Scientist: The target is a TonB C-terminal domain-containing protein from Flavobacteriaceae. Its sequence, numbered from the first residue shown: MIKKLTFVLVAILTTQWAFTQEKETEDIPLSYVMVTPIYPGCEDETNNYFRKSCFSKKINEHFFEYFDVRKATKKTKLKPGKYKIYISFVVNTEGKITKIKTSAPHKNIEKEARRVMSFLPKITPGKINGLPSDVPFSLPVLFEITR
The binder is an 81-residue miniprotein. The starting design: MRTLRFRARLLNGHEYDITLTILRLEGEDRGRRRAVRALLRVDLGEGVAQYLDLPLVFENATPEEDEENVYESMYNFIVGR

In silico complex, binder last:
């Protein structure tokens, strides 16, 4: 009994998150003078890691607030289950959200996701070596039908 | 992985039944701040739920925090705010 509890503690310690802090900049050039786009309300973040974390939080909160899951799924006849919406976009050199692509289990859901993306606020552009640059993003959105 | 169920008021001012799951501890020690990736399942009623995939940041966290301490800190951060 006591040995199993000790084993659990050791297992938790050995799953250190430190090595998952490697760069998640999938399409970012090898230049190390990159500044991540700044979502409104994230201006006080002092480095790219926290700017990126703040960006991710804000955009997920935007989706939770405005994405109408019930309306988007009402006439889809989707079975109970978990579903993903895949969204990709680019923050361009002017801070606008462009090149929005959505993929979902039904066109009604894609349309609602695109609607929500269309009124994201203007974002401070990212920079590479001091120059405004396009920065691509992906945003998976998950929902569930339990009914 | 641990899950915590609770009722909380989110940014839109409404209360929801929430299931919090810690997906990954991302131990970036940038000054005494730690980040974790958490999944919140928000029950919207009427047979639908929506997920929030959040990177949560805790100030003054130490690198020796175990999962239990991070989980309690996340819960207090979410419901205490």
């Amino acid at each position: 009994m006591i040995k199993k509890l000790t084993f659990v503690l050791v297992a938790i310690l050995t799953t250190q998150w430190a090595f998952t802090q490697e760069k998640e900049t999938e399409d970012i050039p090898l230049s190390y003078v990159m500044v991540t786009p700044i979502y409104p309300g994230c201006e006080d973040e002092t480095n790219n890691y926290f700017r990126k974390s703040c960006f991710s939080k804000k955009i997920n909160e935007h989706f939770f607030e405005y994405f109408d899951v019930r309306k988007a799924t009402k006439k889809t006849k989707l079975k109970p289950g978990k579903y993903k919406i895949y969204i990709s976009f680019v923050v361009n050199t002017e801070g606008k959200i462009t090149k929005i692509k959505t993929s979902a289990p039904h066109k009604n859901i894609e349309k609602e996701a695109r609607r929500v993306m269309s009124f994201l606020p203007k974002i401070t552009p990212g920079k590479i070596n001091g120059l405004p640059s396009d920065v691509p993003f992906s945003l998976p959105v998950l929902f569930e039908i339990t009914r | 992985m641990r899950t915590l169920r609770f009722r909380a008021r989110l940014l839109n001012g409404h209360e929801y039944d929430i299931t919090l799951t810690i997906l990954r501890l991302e131990g970036e020690d940038r000054g005494r701040r730690r980040a974790v990736r958490a999944l919140l399942r928000v029950d919207l009623g009427e047979g639908v739920a929506q997920y929030l995939d959040l990177p949560l940041v805790f100030e003054n966290a130490t690198p020796e925090e175990d999962e239990e301490n991070v989980y309690e800190s996340m819960y207090n951060f979410i419901v205490g705010r």
How does it sit?

Colleague: Its strand 4 runs beside the target's last strand, with backbone hydrogen bonds from binder A49 to target E144 and from binder Y51 to target L142. Nonpolar binder residues, including L10, Y16, V42 and L52, lie against F64 on a target helix. Around them are charge pairs: binder R33 with target E45, R41 with E144, and E46 with R70. All of this, structures and outcomes alike, is computed by a prediction model and untested by experiment, so whether any design really binds is unknown.

Scientist: Take the first design, R24->K + V48->I. What do the old residues touch?

Colleague: R24, on strand 2, has no steady target contact. V48, on strand 4, lies against target V69 and R70. Predicted binding is about the same, so the parent stays as it is. I48 keeps V69 but loses R70. Valine and isoleucine are both nonpolar and close in size, which may be why little changes.

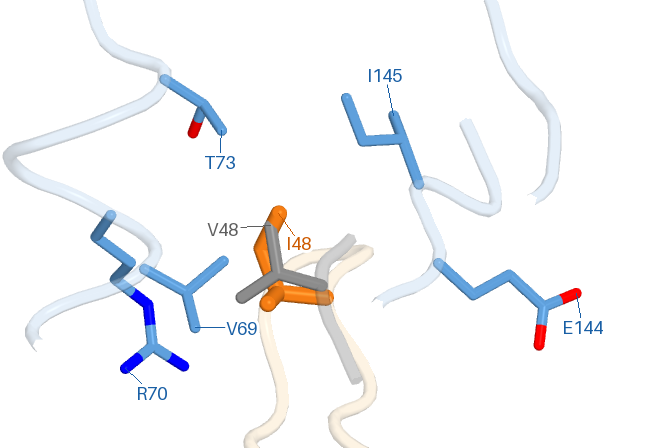
Close-up of V48->I with target residues V69, R70, T73, E144 and I145; the old side chain is gray, the new one orange and the target's residues blue. These views use one predicted model apiece and draw its polar contacts as dashes; only those that persist from model to model count as bonds in the text.

Scientist: Next, R24->V + P55->T. P55 is at the far end of strand 4, isn't it?

Colleague: Yes, resting on target S53, S56 and K57, while R24 still touches nothing. This design has weaker predicted binding, and the parent is kept. T55 has only a marginal contact with S53, and binder L54 also loses K57. Threonine is more polar than proline, which may suit this packing less, though the two mutations aren't separated here.

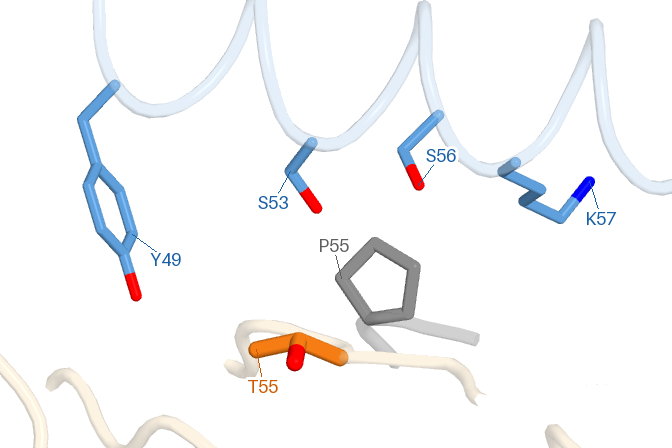
Close-up of P55->T with target residues Y49, S53, S56 and K57.

Scientist: What about R24->D alone, which reverses the charge?

Colleague: R24 has no steady contact to lose. Predicted binding is essentially unchanged, and the parent stands. D24 touches nothing either, so the likely reason is simply that this side chain is away from the interface.

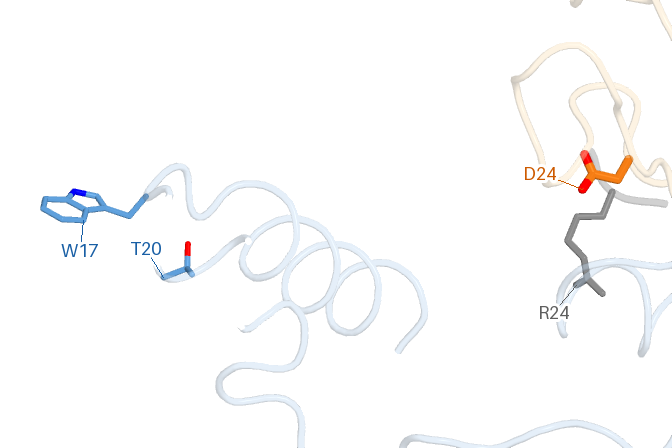
Close-up of R24->D with target residues W17 and T20.

Scientist: Now L52->R + E67->W, one on strand 4 and one on the helix.

Colleague: L52 packs against target N60 and F64; E67 has no steady contact. Predicted binding is much weaker, and the model can't settle on a pose, so there are no new contacts to read. The parent remains. A charged side chain in place of leucine beside F64 is a plausible cause, but W67 can't be excluded.

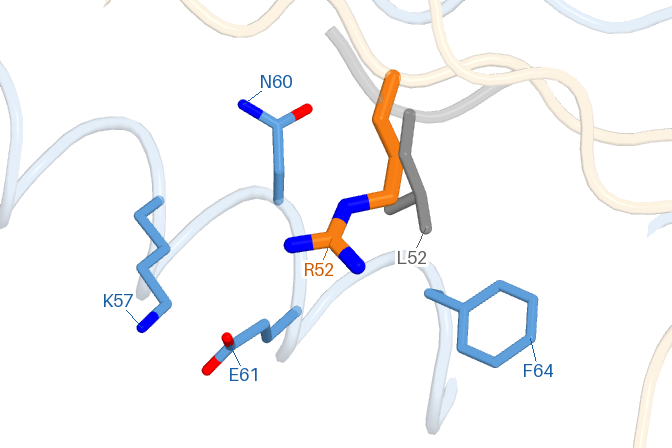
Close-up of L52->R with target residues K57, N60, E61 and F64.

Scientist: And V57->M, near the end of strand 4?

Colleague: V57 sits against target F50. The mutation leaves predicted binding about where it was, and isn't carried forward. The longer M57 reaches Y49 as well as F50, but elsewhere binder R33 loses its salt bridge with E45 and A35 loses Y49. Those gains and losses may roughly cancel.

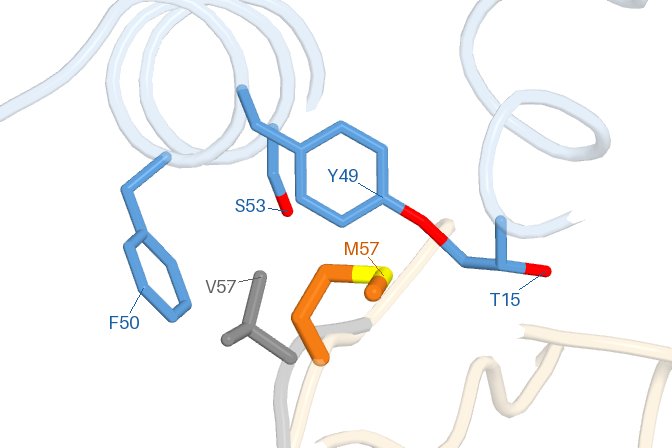
Close-up of V57->M with target residues T15, Y49, F50 and S53.

Scientist: Q50->M, mid-strand 4. What does the glutamine do?

Colleague: It lies against target F64 and V69. Predicted binding shows no clear change, and the parent keeps its glutamine. M50 touches F63, F64, F67 and V69, a wider nonpolar patch, as one might expect of a flexible, greasy side chain. The contacts don't explain why that brings no gain.

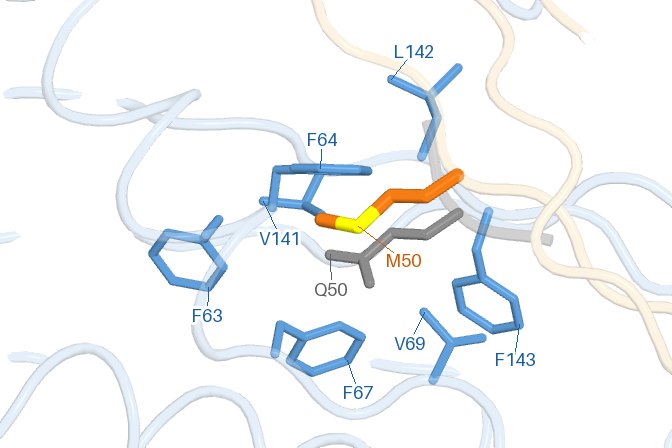
Close-up of Q50->M with target residues F63, F64, F67, V69, V141, L142 and F143.

Scientist: L25->M, on strand 2?

Colleague: L25 has no steady target contact. Predicted binding holds level, and the parent is retained. M25 makes no steady contact either, so a swap between two nonpolar residues here probably has little to act on.

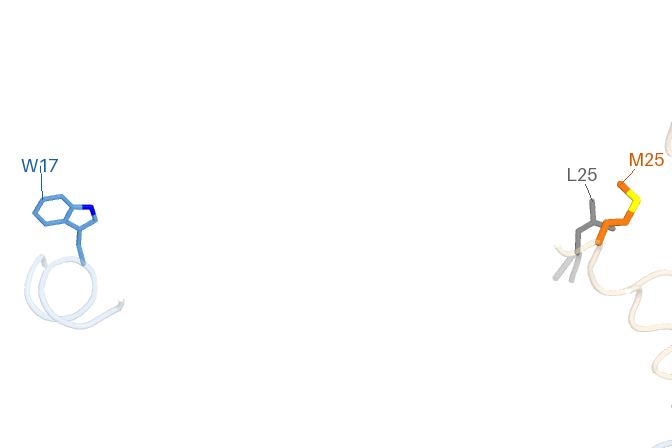
Close-up of L25->M with target residue W17.

Scientist: Then R24->D + P55->A. The first we've seen alone; the second trims the proline.

Colleague: In the parent, P55 rests on target S53, S56 and K57. Predicted binding is weaker, so neither mutation is kept. A55 touches V8 and gains a backbone hydrogen bond to S53, but its packing on S53, S56 and K57 is gone. Since R24->D alone changes nothing, the loss points to P55->A, perhaps because alanine is smaller.

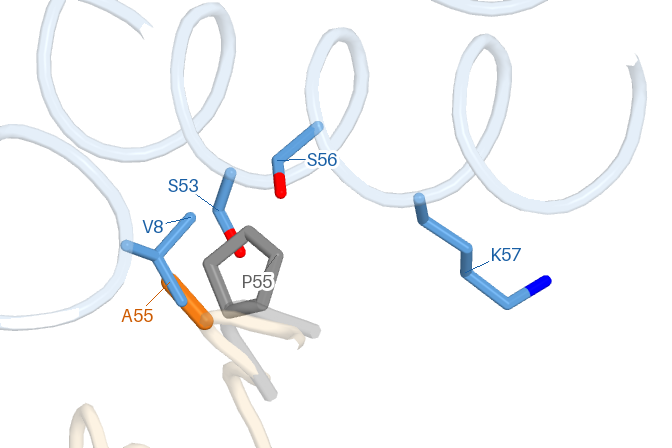
Close-up of P55->A with target residues V8, S53, S56 and K57.

Scientist: R24->M + Y51->M. What does the tyrosine hold?

Colleague: Y51 packs on target L142 and F143, and its side chain hydrogen-bonds to E144. The design comes out with weaker predicted binding, and the parent stays. M51 keeps the packing and the backbone pairing with L142, but not the bond to E144. Methionine has no hydroxyl, which may explain part of the loss, although R24->M is present too.

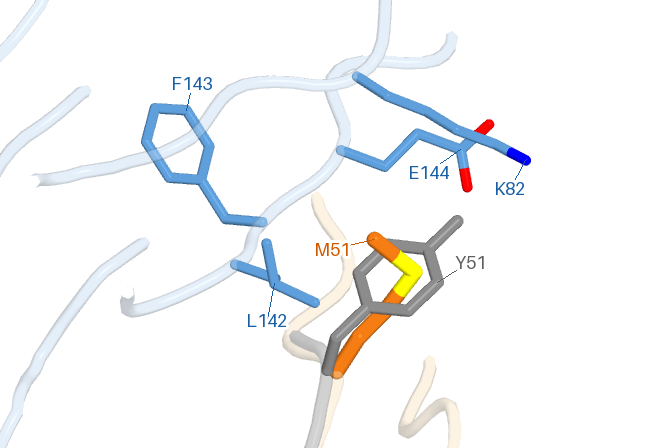
Close-up of Y51->M with target residues K82, L142, F143 and E144.

Scientist: G45->E + G47->N puts side chains on two loop glycines.

Colleague: G45 only grazes target R70, while G47 makes two backbone hydrogen bonds with T146. Predicted binding drops sharply, and the parent is unchanged. That happens even though E45 forms a salt bridge with R70. N47 keeps one of the two T146 bonds and packs on R147. Perhaps the loop needs glycine's small size and flexibility, but the pair can't be split.

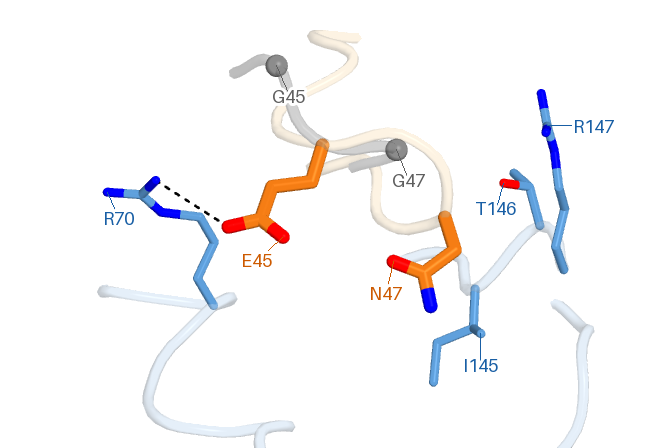
Close-up of G45->E and G47->N with target residues R70, I145, T146 and R147.

Scientist: L10->I + R30->K, on strands 1 and 2?

Colleague: L10 lies on target F64; R30 has no steady contact. There is little difference in predicted binding, and neither mutation is adopted. I10 loses F64 and K30 touches nothing, yet binder F77 now packs on F64 and E61. That nonpolar replacement may offset the loss.

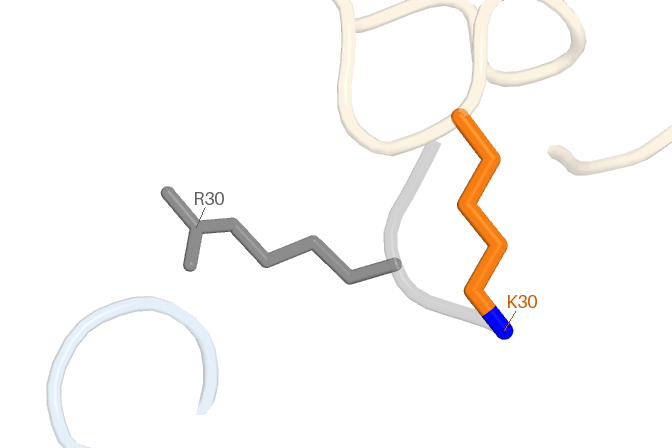
Close-up of R30->K, with the old binder laid onto the new pose and no target residue close enough to be drawn.

Scientist: E46->W + P55->T. So a loop charge goes, and the proline changes again.

Colleague: E46 packs on target R70 and pairs with its charge; P55 covers S53, S56 and K57. Predicted binding is weaker again, and the parent persists. W46 packs on V69 and R70 but has no charge to pair with the arginine. T55 keeps just a backbone hydrogen bond to S53. Either change could contribute.

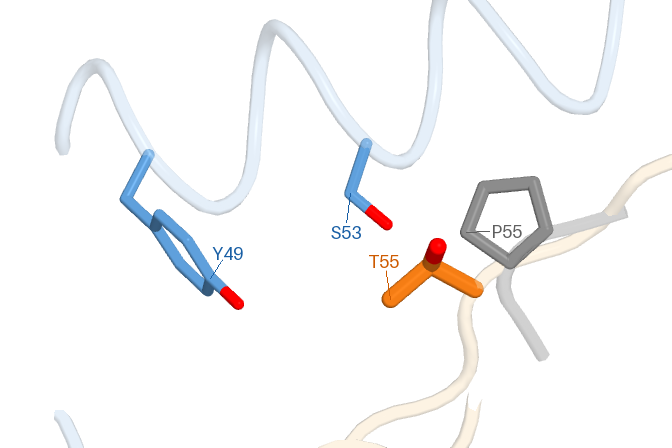
Close-up of P55->T, with the old binder laid onto the new pose and target residues Y49 and S53.

Scientist: Back to position 50, with Q50->V.

Colleague: The glutamine touches target F64 and V69. With valine, predicted binding is weaker, so the parent holds. V50 reaches only V69, and binder L52 loses N60. Valine's shorter side chain probably covers too little here.

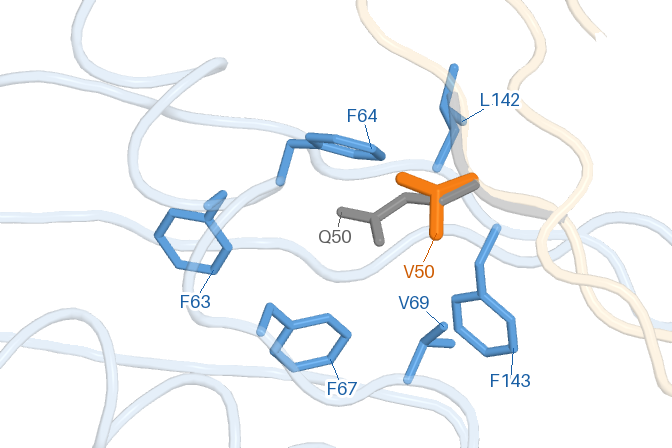
Close-up of Q50->V with target residues F63, F64, F67, V69, L142 and F143.

Scientist: L44->Y, in the loop before strand 4?

Colleague: L44 packs on target V69, and its backbone hydrogen-bonds to R70. Predicted binding is much stronger, and Y44 enters the parent. The tyrosine packs on both V69 and R70, though the backbone bond is lost. Binder F77 also gains F64 and E61. A larger, aromatic side chain offering more surface is the likely reason.

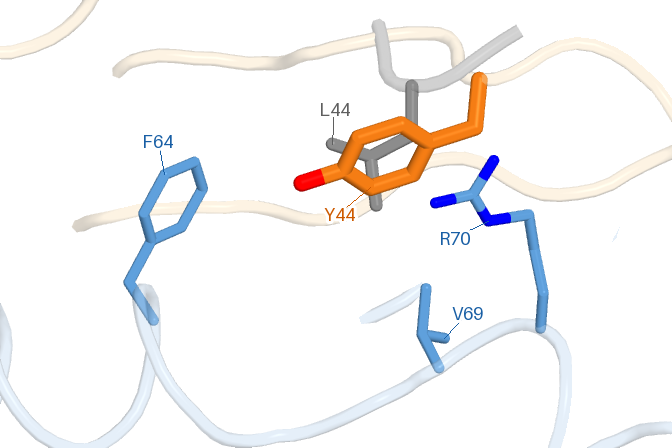
Close-up of L44->Y with target residues F64, V69 and R70.

Scientist: On that new parent, L52->E by itself.

Colleague: L52 still packs on target N60 and F64. Predicted binding is far weaker, with no dependable pose and so no contacts to describe. The parent keeps L52. Here the mutation stands alone, so the charge is the probable problem: glutamate is a poor substitute for leucine against F64.

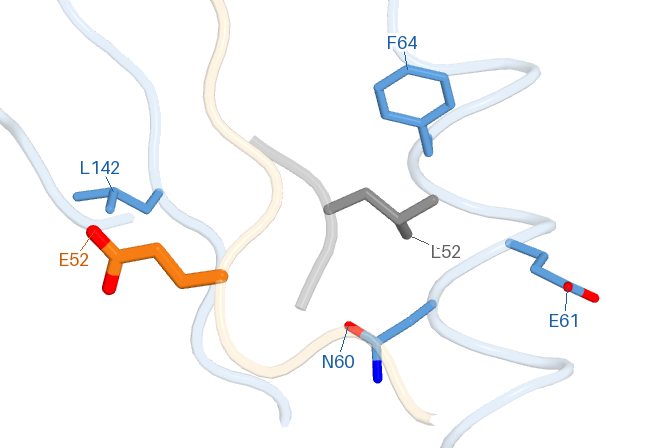
Close-up of L52->E, with the variant laid onto the earlier design's pose and target residues N60, E61, F64 and L142.

Scientist: R33->V, on strand 3?

Colleague: R33 forms a salt bridge with target E45 and packs on F50. This mutation gives weaker predicted binding and is dropped. V33 still packs on F50, but it is uncharged and can't pair with E45, which is the likeliest cost.

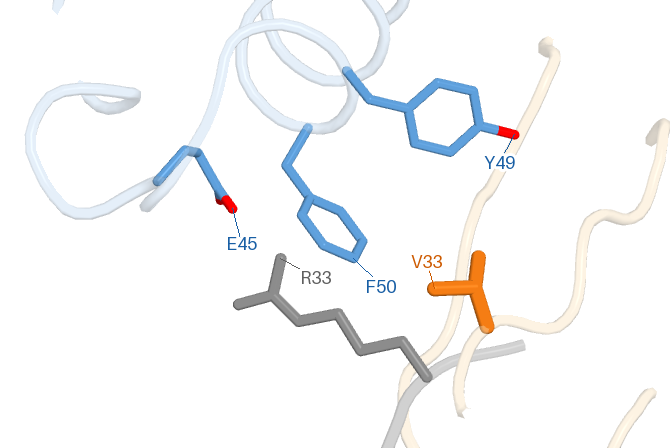
Close-up of R33->V with target residues E45, Y49 and F50.

Scientist: L11->R + Q50->F. One loop residue, and position 50 again.

Colleague: L11 has no steady contact, and Q50 lies on target F64 and V69. Predicted binding is stronger, so both mutations join the parent. R11 forms a salt bridge and backbone pairing with E65 and packs on Y66. F50 packs on F63, F67, V141 and F143. Opposite charges at one site and an aromatic among nonpolar residues at the other both make sense, but their shares are unknown.

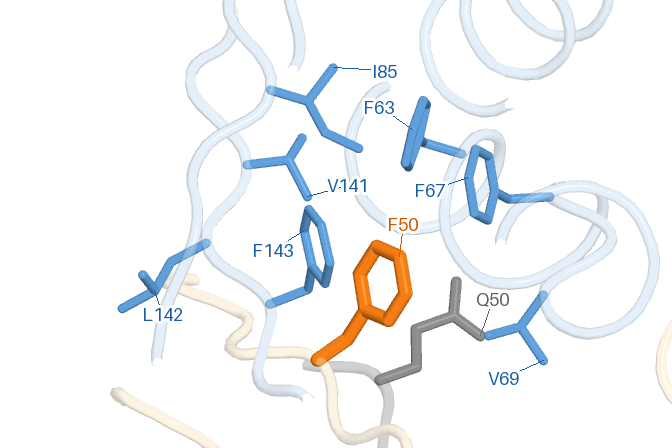
Close-up of Q50->F with target residues F63, F67, V69, I85, V141, L142 and F143.

Scientist: R33->Q + L52->I, then.

Colleague: R33 pairs with target E45 and packs on F50; L52 packs on F64. Predicted binding is weaker, and the parent is left alone. Q33 hardly meets F50 and has no charge for E45, while I52 packs on both N60 and F64. The lost charge is the likelier cause, though the two aren't tested apart.

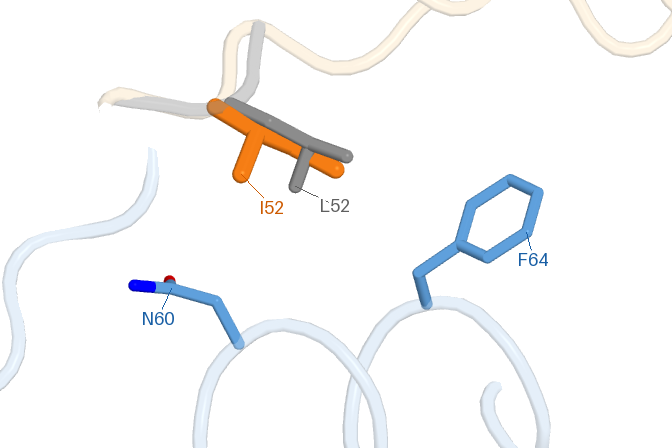
Close-up of L52->I with target residues N60 and F64.

Scientist: And Y44->M + I78->M, the loop tyrosine and a helix residue?

Colleague: Y44 packs on target F64 and V69, and I78 on F64. Predicted binding is stronger, and both mutations are carried forward. M44 and M78 both touch F64, but M44 gives up V69. Binder F50 gains F64 and L10 gains E65. The contacts don't clearly explain the improvement, and neither mutation can take the credit alone.

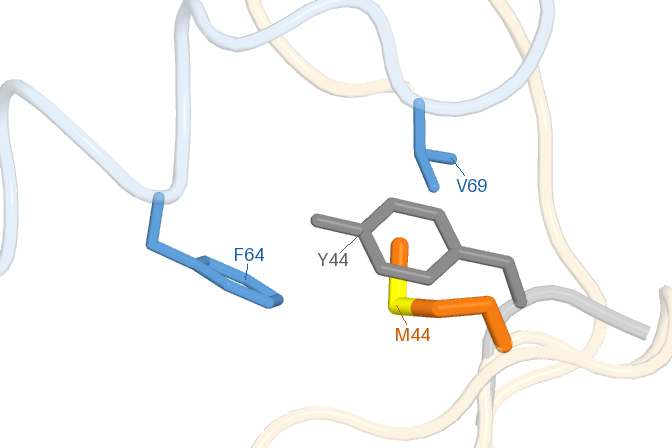
Close-up of Y44->M with target residues F64 and V69.

Scientist: So which design is best overall?

Colleague: This last one. It carries L11->R, L44->M, Q50->F and I78->M relative to the start, with much stronger predicted binding and a confidently modelled interface. Final sequence: MRTLRFRARLRNGHEYDITLTILRLEGEDRGRRRAVRALLRVDMGEGVAFYLDLPLVFENATPEEDEENVYESMYNFMVGR

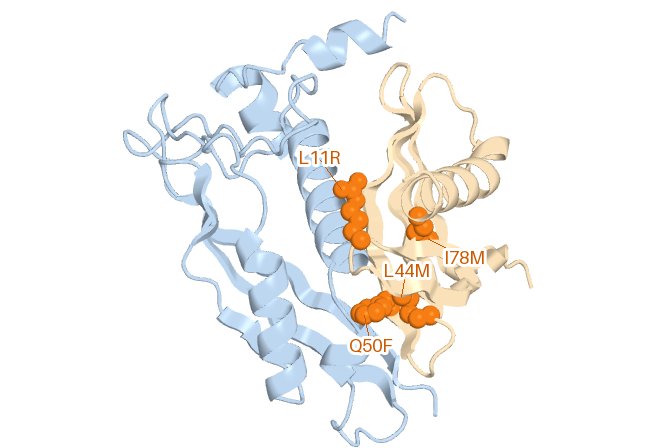
The whole final complex, with the target in pale blue, the binder in pale orange and the side chains that differ from the start as orange spheres.

Scientist: What does this target want from a binder?

Colleague: The predictions favor a nonpolar core around target F64. Position 52 should stay leucine: glutamate alone ruins the pose, and arginine does so alongside another mutation. Position 50 favors reach: valine is weaker, methionine neutral, and phenylalanine part of a stronger pair. At 44, tyrosine clearly beats leucine, and methionine does better still, but only together with I78->M.

Around that core, charges should match. Keep R33 facing E45, since valine there weakens predicted binding. Arginine at 11 facing E65 looks promising, and E46 facing R70 is worth keeping, though neither is tested alone.

On strand 4, keep P55, as every design that replaces it is weaker, and probably Y51 for its bond to E144. Leave the glycines at 45 and 47 alone, because changing both is very costly. Position 24 matters little: even a reversed charge there changes nothing.

Avoid charge against F64, short side chains at 50, and bulk in the glycine loop. A new contact is no guarantee either: E45 gains a salt bridge in a design that is predicted to bind much more weakly.